Recognition of a DNA repair methyltransferase by a helical minibinder

The target is methylated-DNA--[protein]-cysteine S-methyltransferase from Alphaproteobacteria, possibly a single domain of it: MEKRDTIIFETVLGNIKVFSIKEVIVLIKFTNKKIINSNSEILNKSKHQIKEYLSGNRNAFNIDIKLDGTKFQKRVWKQLSLIPYGKTISYLALSNILRTSPRAIGNACAKNSLLIIIPCHRVISVKGKLTGFSAIGGIKTKEKLLQIEATKI

The starting design is a 63-residue minibinder: MSEAERLVREIERAFREHPYDWSVTAAALARLAEISRREGLPESARRMLRRNPDILRMFRSMQ

Structure prediction before any mutation:
């Protein structure tokens, strides 16, 4: 059957869980659960790259991932991936590009199962206000991710 | 001046004035993509895209 592996590791933003199926990453999220070590090569690669990103030493990821969601959710997540490191787009602008509502964009962002790698934190309100973020820590975690990207030249 | 040329100037202004907020840039790129599908692009638009890899990548996703 399908091999499933988990790693949970500590970061400056809290514990991050990474989950794989058949050596492909399918979930990245913040968690309050305790540390879990793994011998999985793809999970340790993911941990390494995420820690580099959080320290300001990486702006792109080289990790095999699989998106699992509706056609619409995948359209949104693929468009999010085009927002460059250190840049933002408003919910309104993104909704116009994808010919949908800002609420539909927000709902798709809330369902993002690959946090950090799919950069839903780069979507903000029209006035630059940080709104909505379903991860543990909420808006504060989104603010910290944007601060990490803003300190990069 | 053509609509495409006006959009190029708008994108260049937005990139300079709002380098972190790509909302205006992305909206103008979407309109430029519509023009491109209909009638192609003037040289000024092609030149802008060649100079800006991130802008070009976003533009291509809208094709």
């Amino acid at each position: 059957m399908e091999k499933r592996d988990t790693i949970i590791f500590e970061t400056v933003l809290g514990n991050i869980k990474v989950f794989s199926i058949k050596e492909v990453i399918v979930l990245i999220k913040f968690t309050n659960k305790k540390i879990i070590n793994s011998n999985s090569e793809i999970l340790n690669k993911s941990k390494h790259q995420i820690k580099e990103y959080l320290s300001g030493n990486r702006n792109a990821f080289n990790i095999d991932i699989k998106l699992d969601g509706t056609k619409f959710q995948k359209r949104v997540w693929k468009q999010l991936s085009l927002i460059p490191y250190g840049k933002t787009i408003s919910y309104l602008a993104l909704s116009n590009i994808l010919r949908t509502s800002p609420r539909a964009i927000g709902n798709a962002c809330a369902k993002n199962s690959l946090l950090i790698i799919i950069p839903c934190h780069r979507v903000i309100s029209v006035k630059g206000k940080l709104t909505g973020f379903s991860a543990i820590g909420g808006i504060k975690t989104k603010e910290k991710l944007l601060q990490i990207e803003a300190t990069k030249i | 001046m053509s609509e495409a040329e006006r959009l190029v100037r708008e994108i260049e202004r937005a990139f300079r004035e709002h380098p972190y907020d790509w909302s205006v840039t992305a909206a103008a790129l979407a309109r430029l993509a519509e023009i491109s599908r209909r009638e192609g692009l003037p040289e000024s638009a092609r030149r802008m895209l060649r100079r800006n890899p991130d802008i070009l990548r976003m533009f291509r996703s809208m094709q």

The site combines helical surfaces, bearing the target's Leu82 and Ile97, with the loop between them. The binder's Pro19, Tyr20, Trp22 and Ser23 hydrogen-bond along this loop, its fourth helix lies against target Leu82, Pro84 and Ile97, and its Glu34 pairs with target Arg99.

All structures and outcomes here are computational predictions, assessed at the interface and not measured. Each candidate is made from and compared with the working design, the best so far, which is initially the starting design.

1. With p.Arg57Ile and p.Met58Ile, the modelled interface deteriorates sharply. Both original residues lie in the fourth helix against target Leu82, and the candidate cannot be placed reliably on the target. Stiff, β-branched isoleucines may fit this surface less well than long, flexible side chains, though the effects of the edits cannot be separated.

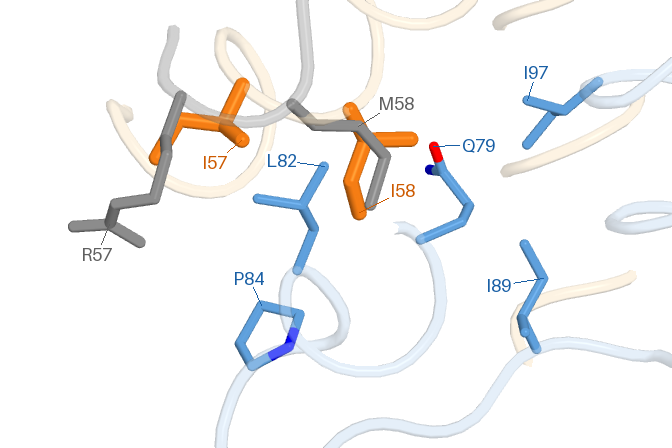
The edits p.Arg57Ile and p.Met58Ile near target Leu82, Pro84 and Ile97, with old side chains gray, new ones orange and target residues blue. These views use one predicted model apiece and draw its polar contacts as dashes; a bond that most other predictions lack is treated as absent in the text.

2. The edits p.Pro19Asp and p.Leu41Met make the modelled interface deteriorate greatly. The backbone of binder Pro19 hydrogen-bonds to target Lys87, whereas Leu41, in another binder loop, has no steady partner. The candidate's position is uncertain. Proline may hold its loop in a useful shape, but a contribution from position 41 cannot be excluded.

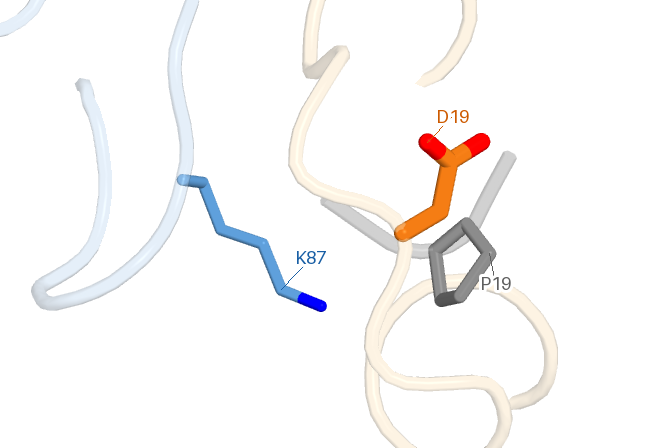
The edit p.Pro19Asp beside target Lys87.

3. When p.Ala26Gly accompanies p.Glu34Met, the modelled interface deteriorates. In the binder's second helix, Ala26 grazes target Ile89 and Ile97, and Glu34 forms the salt bridge with target Arg99. No dependable arrangement emerges for the candidate. Methionine lacks the complementary charge and glycine tends to loosen helices, so either edit could be responsible.

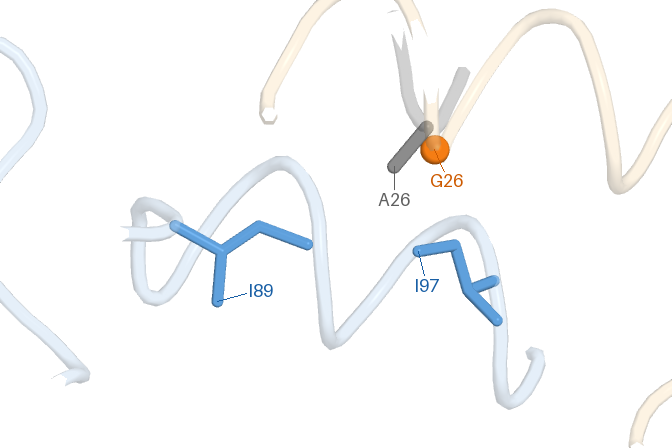
The edit p.Ala26Gly with target Ile89 and Ile97.

4. This candidate carries p.Ser23Val and p.Met58Tyr, and the modelled interface deteriorates severely. Binder Ser23 hydrogen-bonds to both the backbone and the side chain of target Ser90, while Met58 rests on target Leu82. The new contacts are unresolved, but valine has no hydroxyl to offer, and a tyrosine ring may crowd the fourth helix's contact surface.

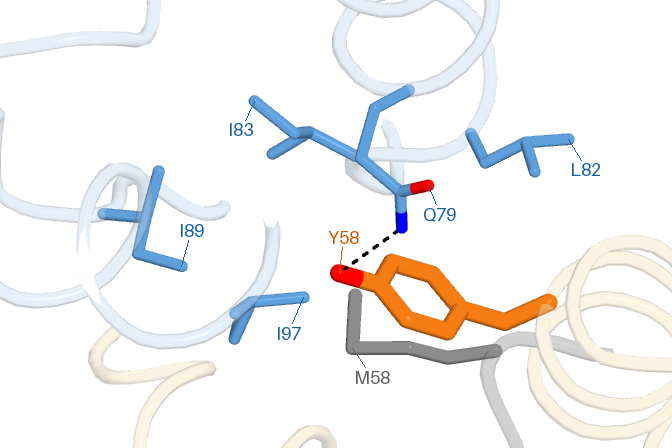
The edit p.Met58Tyr among target Leu82, Ile83, Ile89 and Ile97.

5. Pairing p.Trp22Tyr with p.Ser23Tyr causes the modelled interface to deteriorate steeply. Binder Trp22 lies against target Pro84, Lys87 and Ile89 and shares a backbone hydrogen bond with target Thr88. The candidate finds no convincing placement, plausibly because a smaller ring covers less of the loop while a bulky one replaces the neighbouring serine.

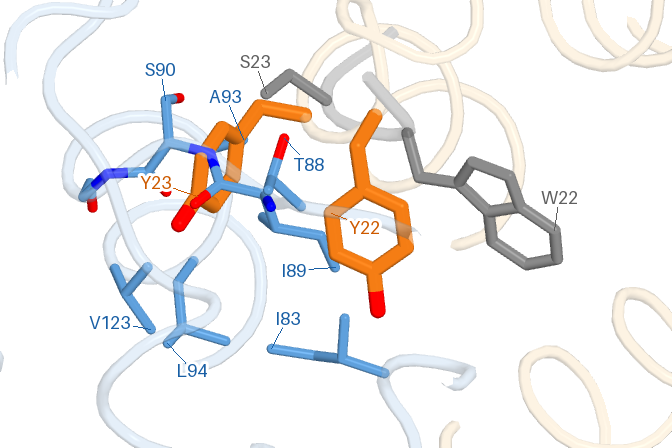
The edits p.Trp22Tyr and p.Ser23Tyr, overlaid on the earlier design's pose, near target Thr88, Ile89 and Ser90.

6. Under p.Asp54Tyr and p.Arg57Ala, the modelled interface deteriorates markedly. The original fourth-helix residues meet target Pro84 and Leu82, respectively. Added bulk at one position or reduced reach at the other could disturb the fit, but the predicted complex is too uncertain to show which.

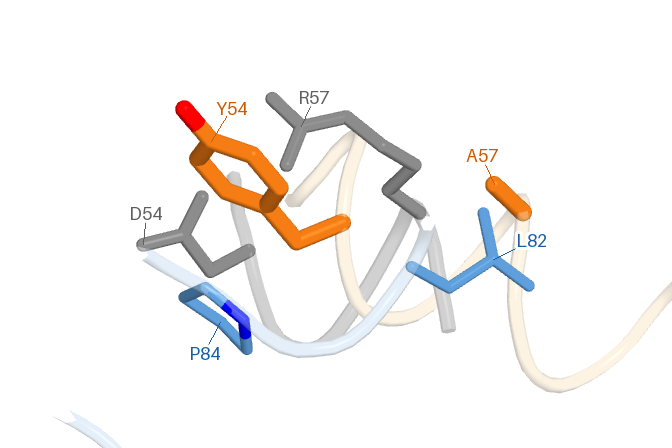
The edits p.Asp54Tyr and p.Arg57Ala with target Leu82 and Pro84.

7. With p.Ser23Leu alone, the modelled interface deteriorates sharply. Leucine cannot reproduce the serine hydroxyl's hydrogen bonding to target Ser90, and the binder no longer has a well-defined position. Because the edit is isolated, it shows that position 23 matters, probably through small size, polarity or both.

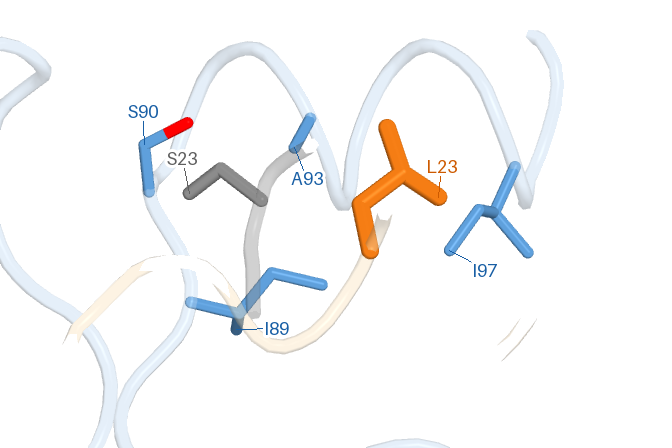
The edit p.Ser23Leu near target Ile89, Ser90, Ala93 and Ile97.

8. Combining p.Pro19Asp and p.Ser23His makes the modelled interface deteriorate greatly. The edits alter the binder's partners for target Lys87 and Ser90, leaving no trustworthy contacts to inspect. Histidine can form hydrogen bonds but may be too large to do so from the serine's place, although the proline edit confounds that reading.

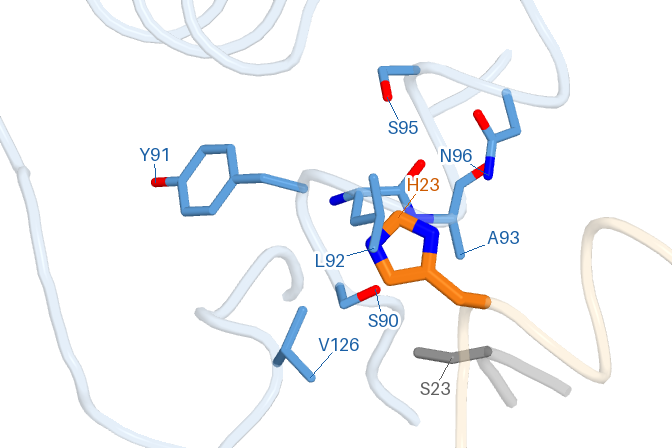
The edit p.Ser23His, superposed on the earlier design's pose, near target Ser90, Ala93 and Asn96.

9. For p.Pro19Trp with p.Ser23Val, the modelled interface deteriorates heavily. The original residues hydrogen-bond to the target loop, whereas their replacements cannot be located with confidence. The valine is shared with candidate 4, consistent with a need for serine, and losing proline may also relax the binder's loop.

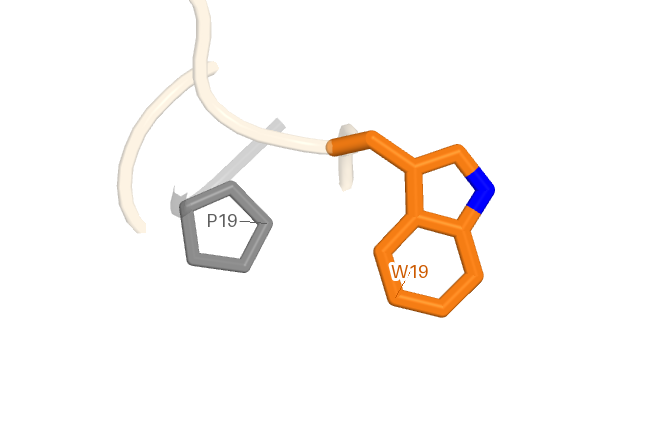
The edit p.Pro19Trp, overlaid on the earlier design's pose, with no target residue close enough to draw.

10. The single edit p.Trp22Val makes the modelled interface deteriorate severely. The broad indole ring spans target Pro84, Lys87 and Ile89, and without it the binder's placement becomes doubtful. Valine still has the backbone groups needed to bond with target Thr88, which suggests that side-chain packing holds this segment in register.

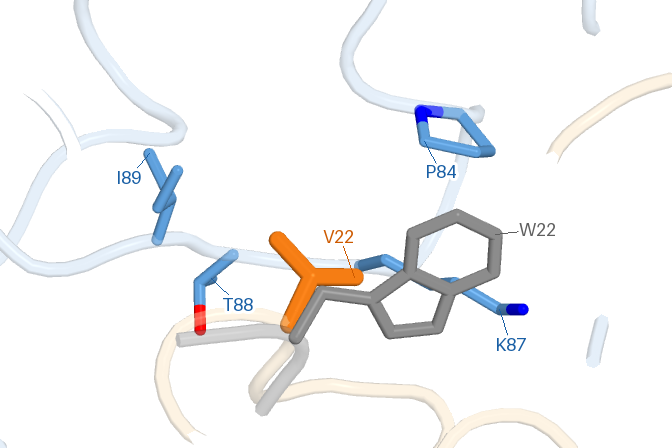
The edit p.Trp22Val with target Pro84, Lys87, Thr88 and Ile89.

11. With p.Trp22Asp and p.Arg37Ile, the modelled interface deteriorates by a wide margin. Binder Arg37 sits near the similarly charged target Arg99, so isoleucine could in principle relieve repulsion. The candidate has no reliable orientation, however, and any relief is probably outweighed by exchanging the indole for a small, charged group.

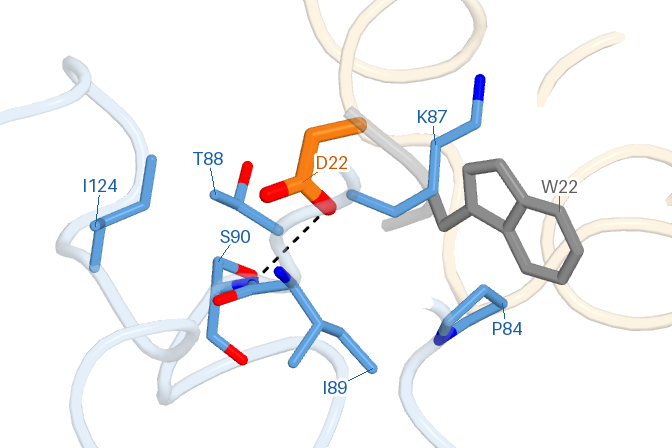
The edit p.Trp22Asp near target Pro84, Lys87, Thr88 and Ile89.

12. The candidate bearing p.Ser23Lys and p.Arg57Ala sees its modelled interface deteriorate steeply. The original contacts with target Ser90 and Leu82 give way to an uncertain arrangement. In light of candidate 7, a long side chain at position 23 could suffice to explain this, so the cost of the alanine remains unknown.

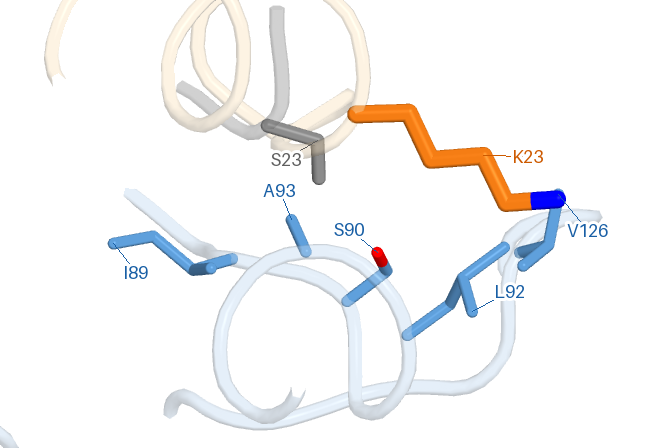
The edit p.Ser23Lys, superposed on the earlier design's pose, near target Ile89, Ser90 and Ala93.

13. With p.Ser61Gly alone, the modelled interface improves greatly. Serine presses against target Leu82, whereas glycine only brushes it. Binder Arg57 also loses its packing there, while binder Ala26 settles against target Ile89. Although glycine usually costs helix stability, removing a side chain near the chain's end may let the binder seat more comfortably. This candidate replaces the starting sequence as the working design.

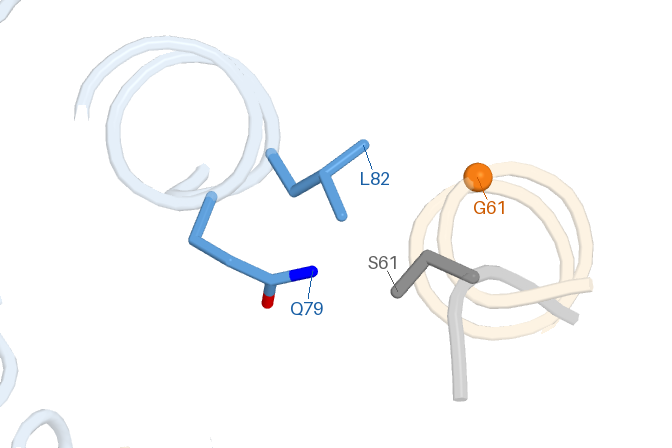
The edit p.Ser61Gly beside target Gln79 and Leu82.

14. The edits p.Tyr20Asn and p.Met62Leu leave the modelled interface essentially unchanged. Asparagine keeps the backbone hydrogen bond to target Thr88 and adds a bond to target Lys87. Binder position 62 remains in light contact, shifting from target Gln79 and Leu82 to Gln79 and Ile97, and binder Arg57 returns to Leu82. The added contacts bring no clear benefit, and neither edit is kept.

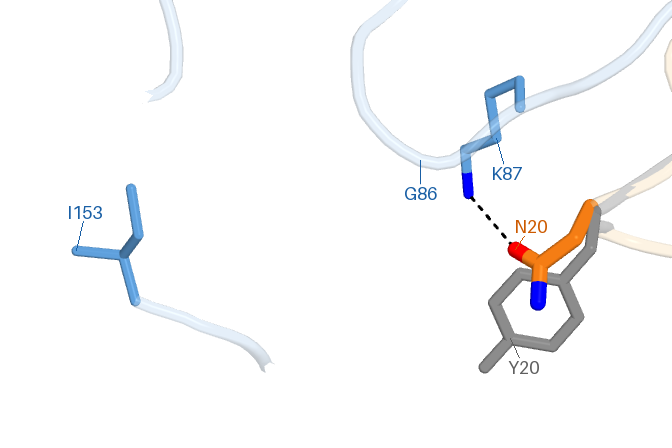
The edit p.Tyr20Asn with target Gly86, Lys87 and Ile153.

15. When p.Asp21Gly joins p.Trp22Gln, the modelled interface deteriorates sharply. Binder Asp21 only skims target Thr88, while Trp22 bonds to that residue's backbone and covers target Pro84 and Lys87. The candidate cannot be positioned dependably. Loss of the aromatic surface is the likelier cause, though glycine may also slacken the binder's loop.

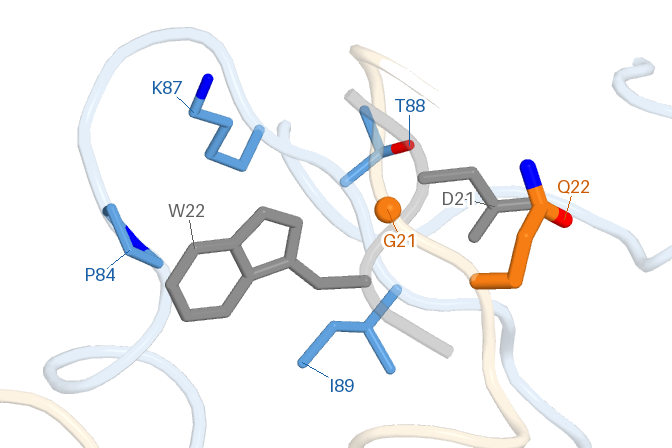
The edits p.Asp21Gly and p.Trp22Gln, overlaid on the earlier design's pose, near target Pro84, Lys87 and Thr88.

16. This candidate carries p.Ala27Glu and p.Met58Ala, and the modelled interface improves. Binder Ala27 scarcely reaches target Ile97, but glutamate lies along Ala93 and Ile97 and hydrogen-bonds to Asn96, its methylenes and polar tip apparently suiting this mixed target surface. Binder Ala58 largely withdraws from target Leu82, which binder Met62 now covers. The binder's Phe15 and Trp22 gain packing with target Lys87 and Ile83, respectively, while its Ser23 loses the bond to the Ser90 side chain and its Ala26 eases off Ile89. Neither edit can take sole credit, and both enter the working design.

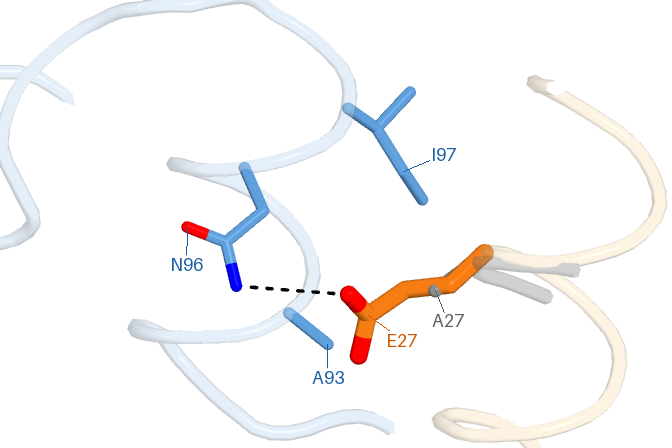
The edit p.Ala27Glu with target Ala93, Asn96 and Ile97.

17. After p.Tyr20Phe and p.Glu27Leu, the modelled interface holds about level. Phenylalanine preserves and extends the backbone bonding with target Thr88. Leucine keeps the packing against target Ala93 and Ile97 but gives up the bond to Asn96. Elsewhere, binder Asp54 meets target Pro84 and binder Arg57 bonds to the backbone of target Ser81. Either these gains compensate or packing is the main contribution of position 27. The working design stays as it is.

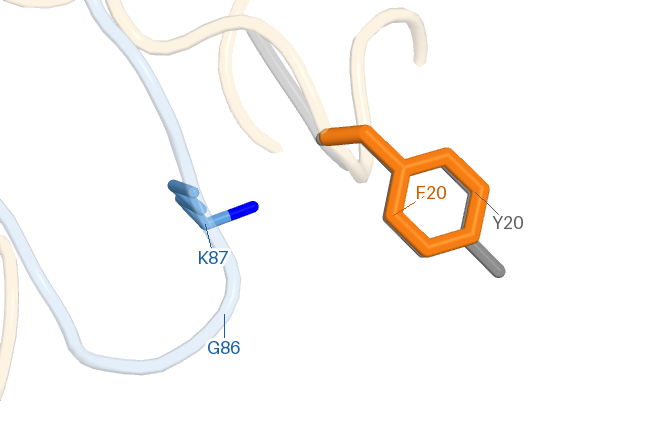
The edit p.Tyr20Phe beside target Gly86 and Lys87.

18. With p.Asp21Arg and p.Trp22Ile, the modelled interface deteriorates greatly. The binder adopts a different pose, in which its Arg21 hydrogen-bonds to target Asn62 and its Ile22 meets target Ile65, Ser81, Ile117 and Ile118. These contacts replace the tryptophan's hold on target Ile83, Pro84, Lys87 and Ile89, suggesting that the indole helps specify where the binder sits.

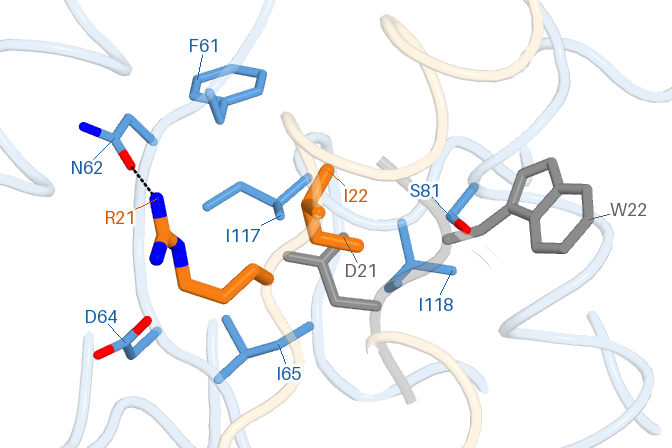
The edits p.Asp21Arg and p.Trp22Ile, with the earlier binder overlaid on the candidate's pose, near target Asn62, Ile65 and Ile117.

19. Under p.Glu10Met and p.Phe15Leu, both in the first helix, the modelled interface improves. Position 10 has no steady target contact before or after, and leucine touches target Lys87 more lightly than phenylalanine does. Binder Glu27 gains packing with target Asn96, as does binder Asp54 with target Pro84. The edited residues' own contacts do not explain the result, which may reflect an indirect adjustment. Both edits are carried forward.

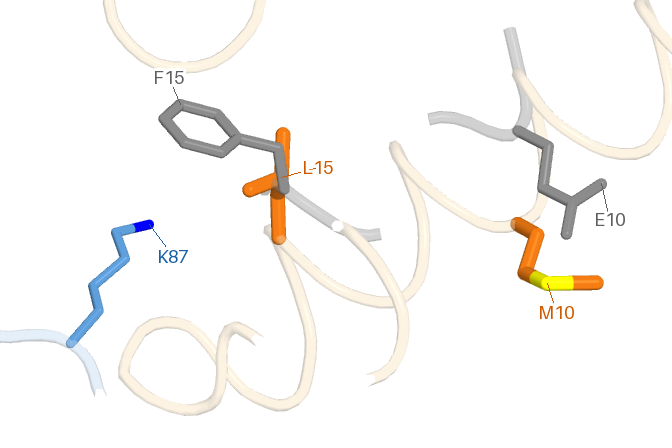
The edits p.Glu10Met and p.Phe15Leu with target Lys87.

Candidate 19 is the best design overall, combining p.Glu10Met, p.Phe15Leu, p.Ala27Glu, p.Met58Ala and p.Ser61Gly. Its modelled interface is confidently predicted and greatly improved over the start.

Its sequence is: MSEAERLVRMIERALREHPYDWSVTAEALARLAEISRREGLPESARRMLRRNPDILRAFRGMQ

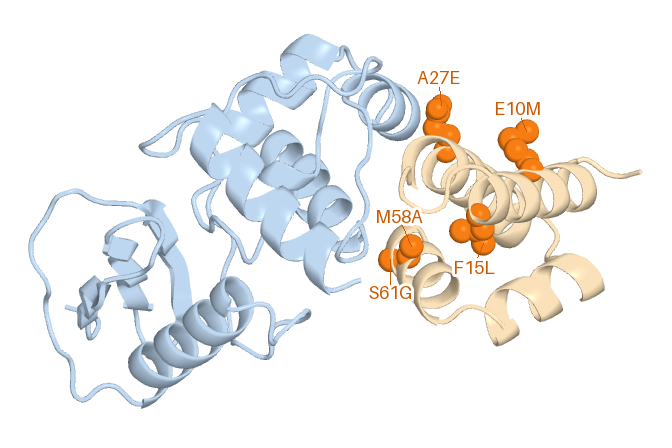
The final complex, with the target pale blue, the binder pale orange and side chains that differ from the start as orange spheres.

For this target, the predictions favor a binder that follows the loop from Lys87 to Ser90 with hydrogen bonds and covers it with a broad aromatic side chain. Binder Trp22 supplies that cover, and the small, polar Ser23 bonds to the backbone of target Ser90. Every candidate that replaces either fares far worse, including a single edit at each, so smaller residues at 22 and bulkier ones at 23 are best avoided. Binder position 20 appears to work mainly through its backbone and accepts asparagine or phenylalanine, although the final tyrosine also rests on target Ile153.

Along the binder's second helix, the predictions favor a side chain at 27 long enough to reach target Ala93 and Ile97, with glutamate or leucine both serving. Binder Ala30 adds packing against Ile97, and Glu34 complements target Arg99. Keeping the binder's Glu34, Pro19, Asp54 and Arg57 is prudent, though none is tested alone.

Opposite target Leu82, the predictions favor little bulk: glycine at binder position 61 and, less certainly, alanine at 58, where isoleucine and tyrosine appear only in much poorer candidates. The fourth helix then meets the target through Asp54 on Pro84, Arg57 at the backbone of Ser81, and Met62 on Leu82.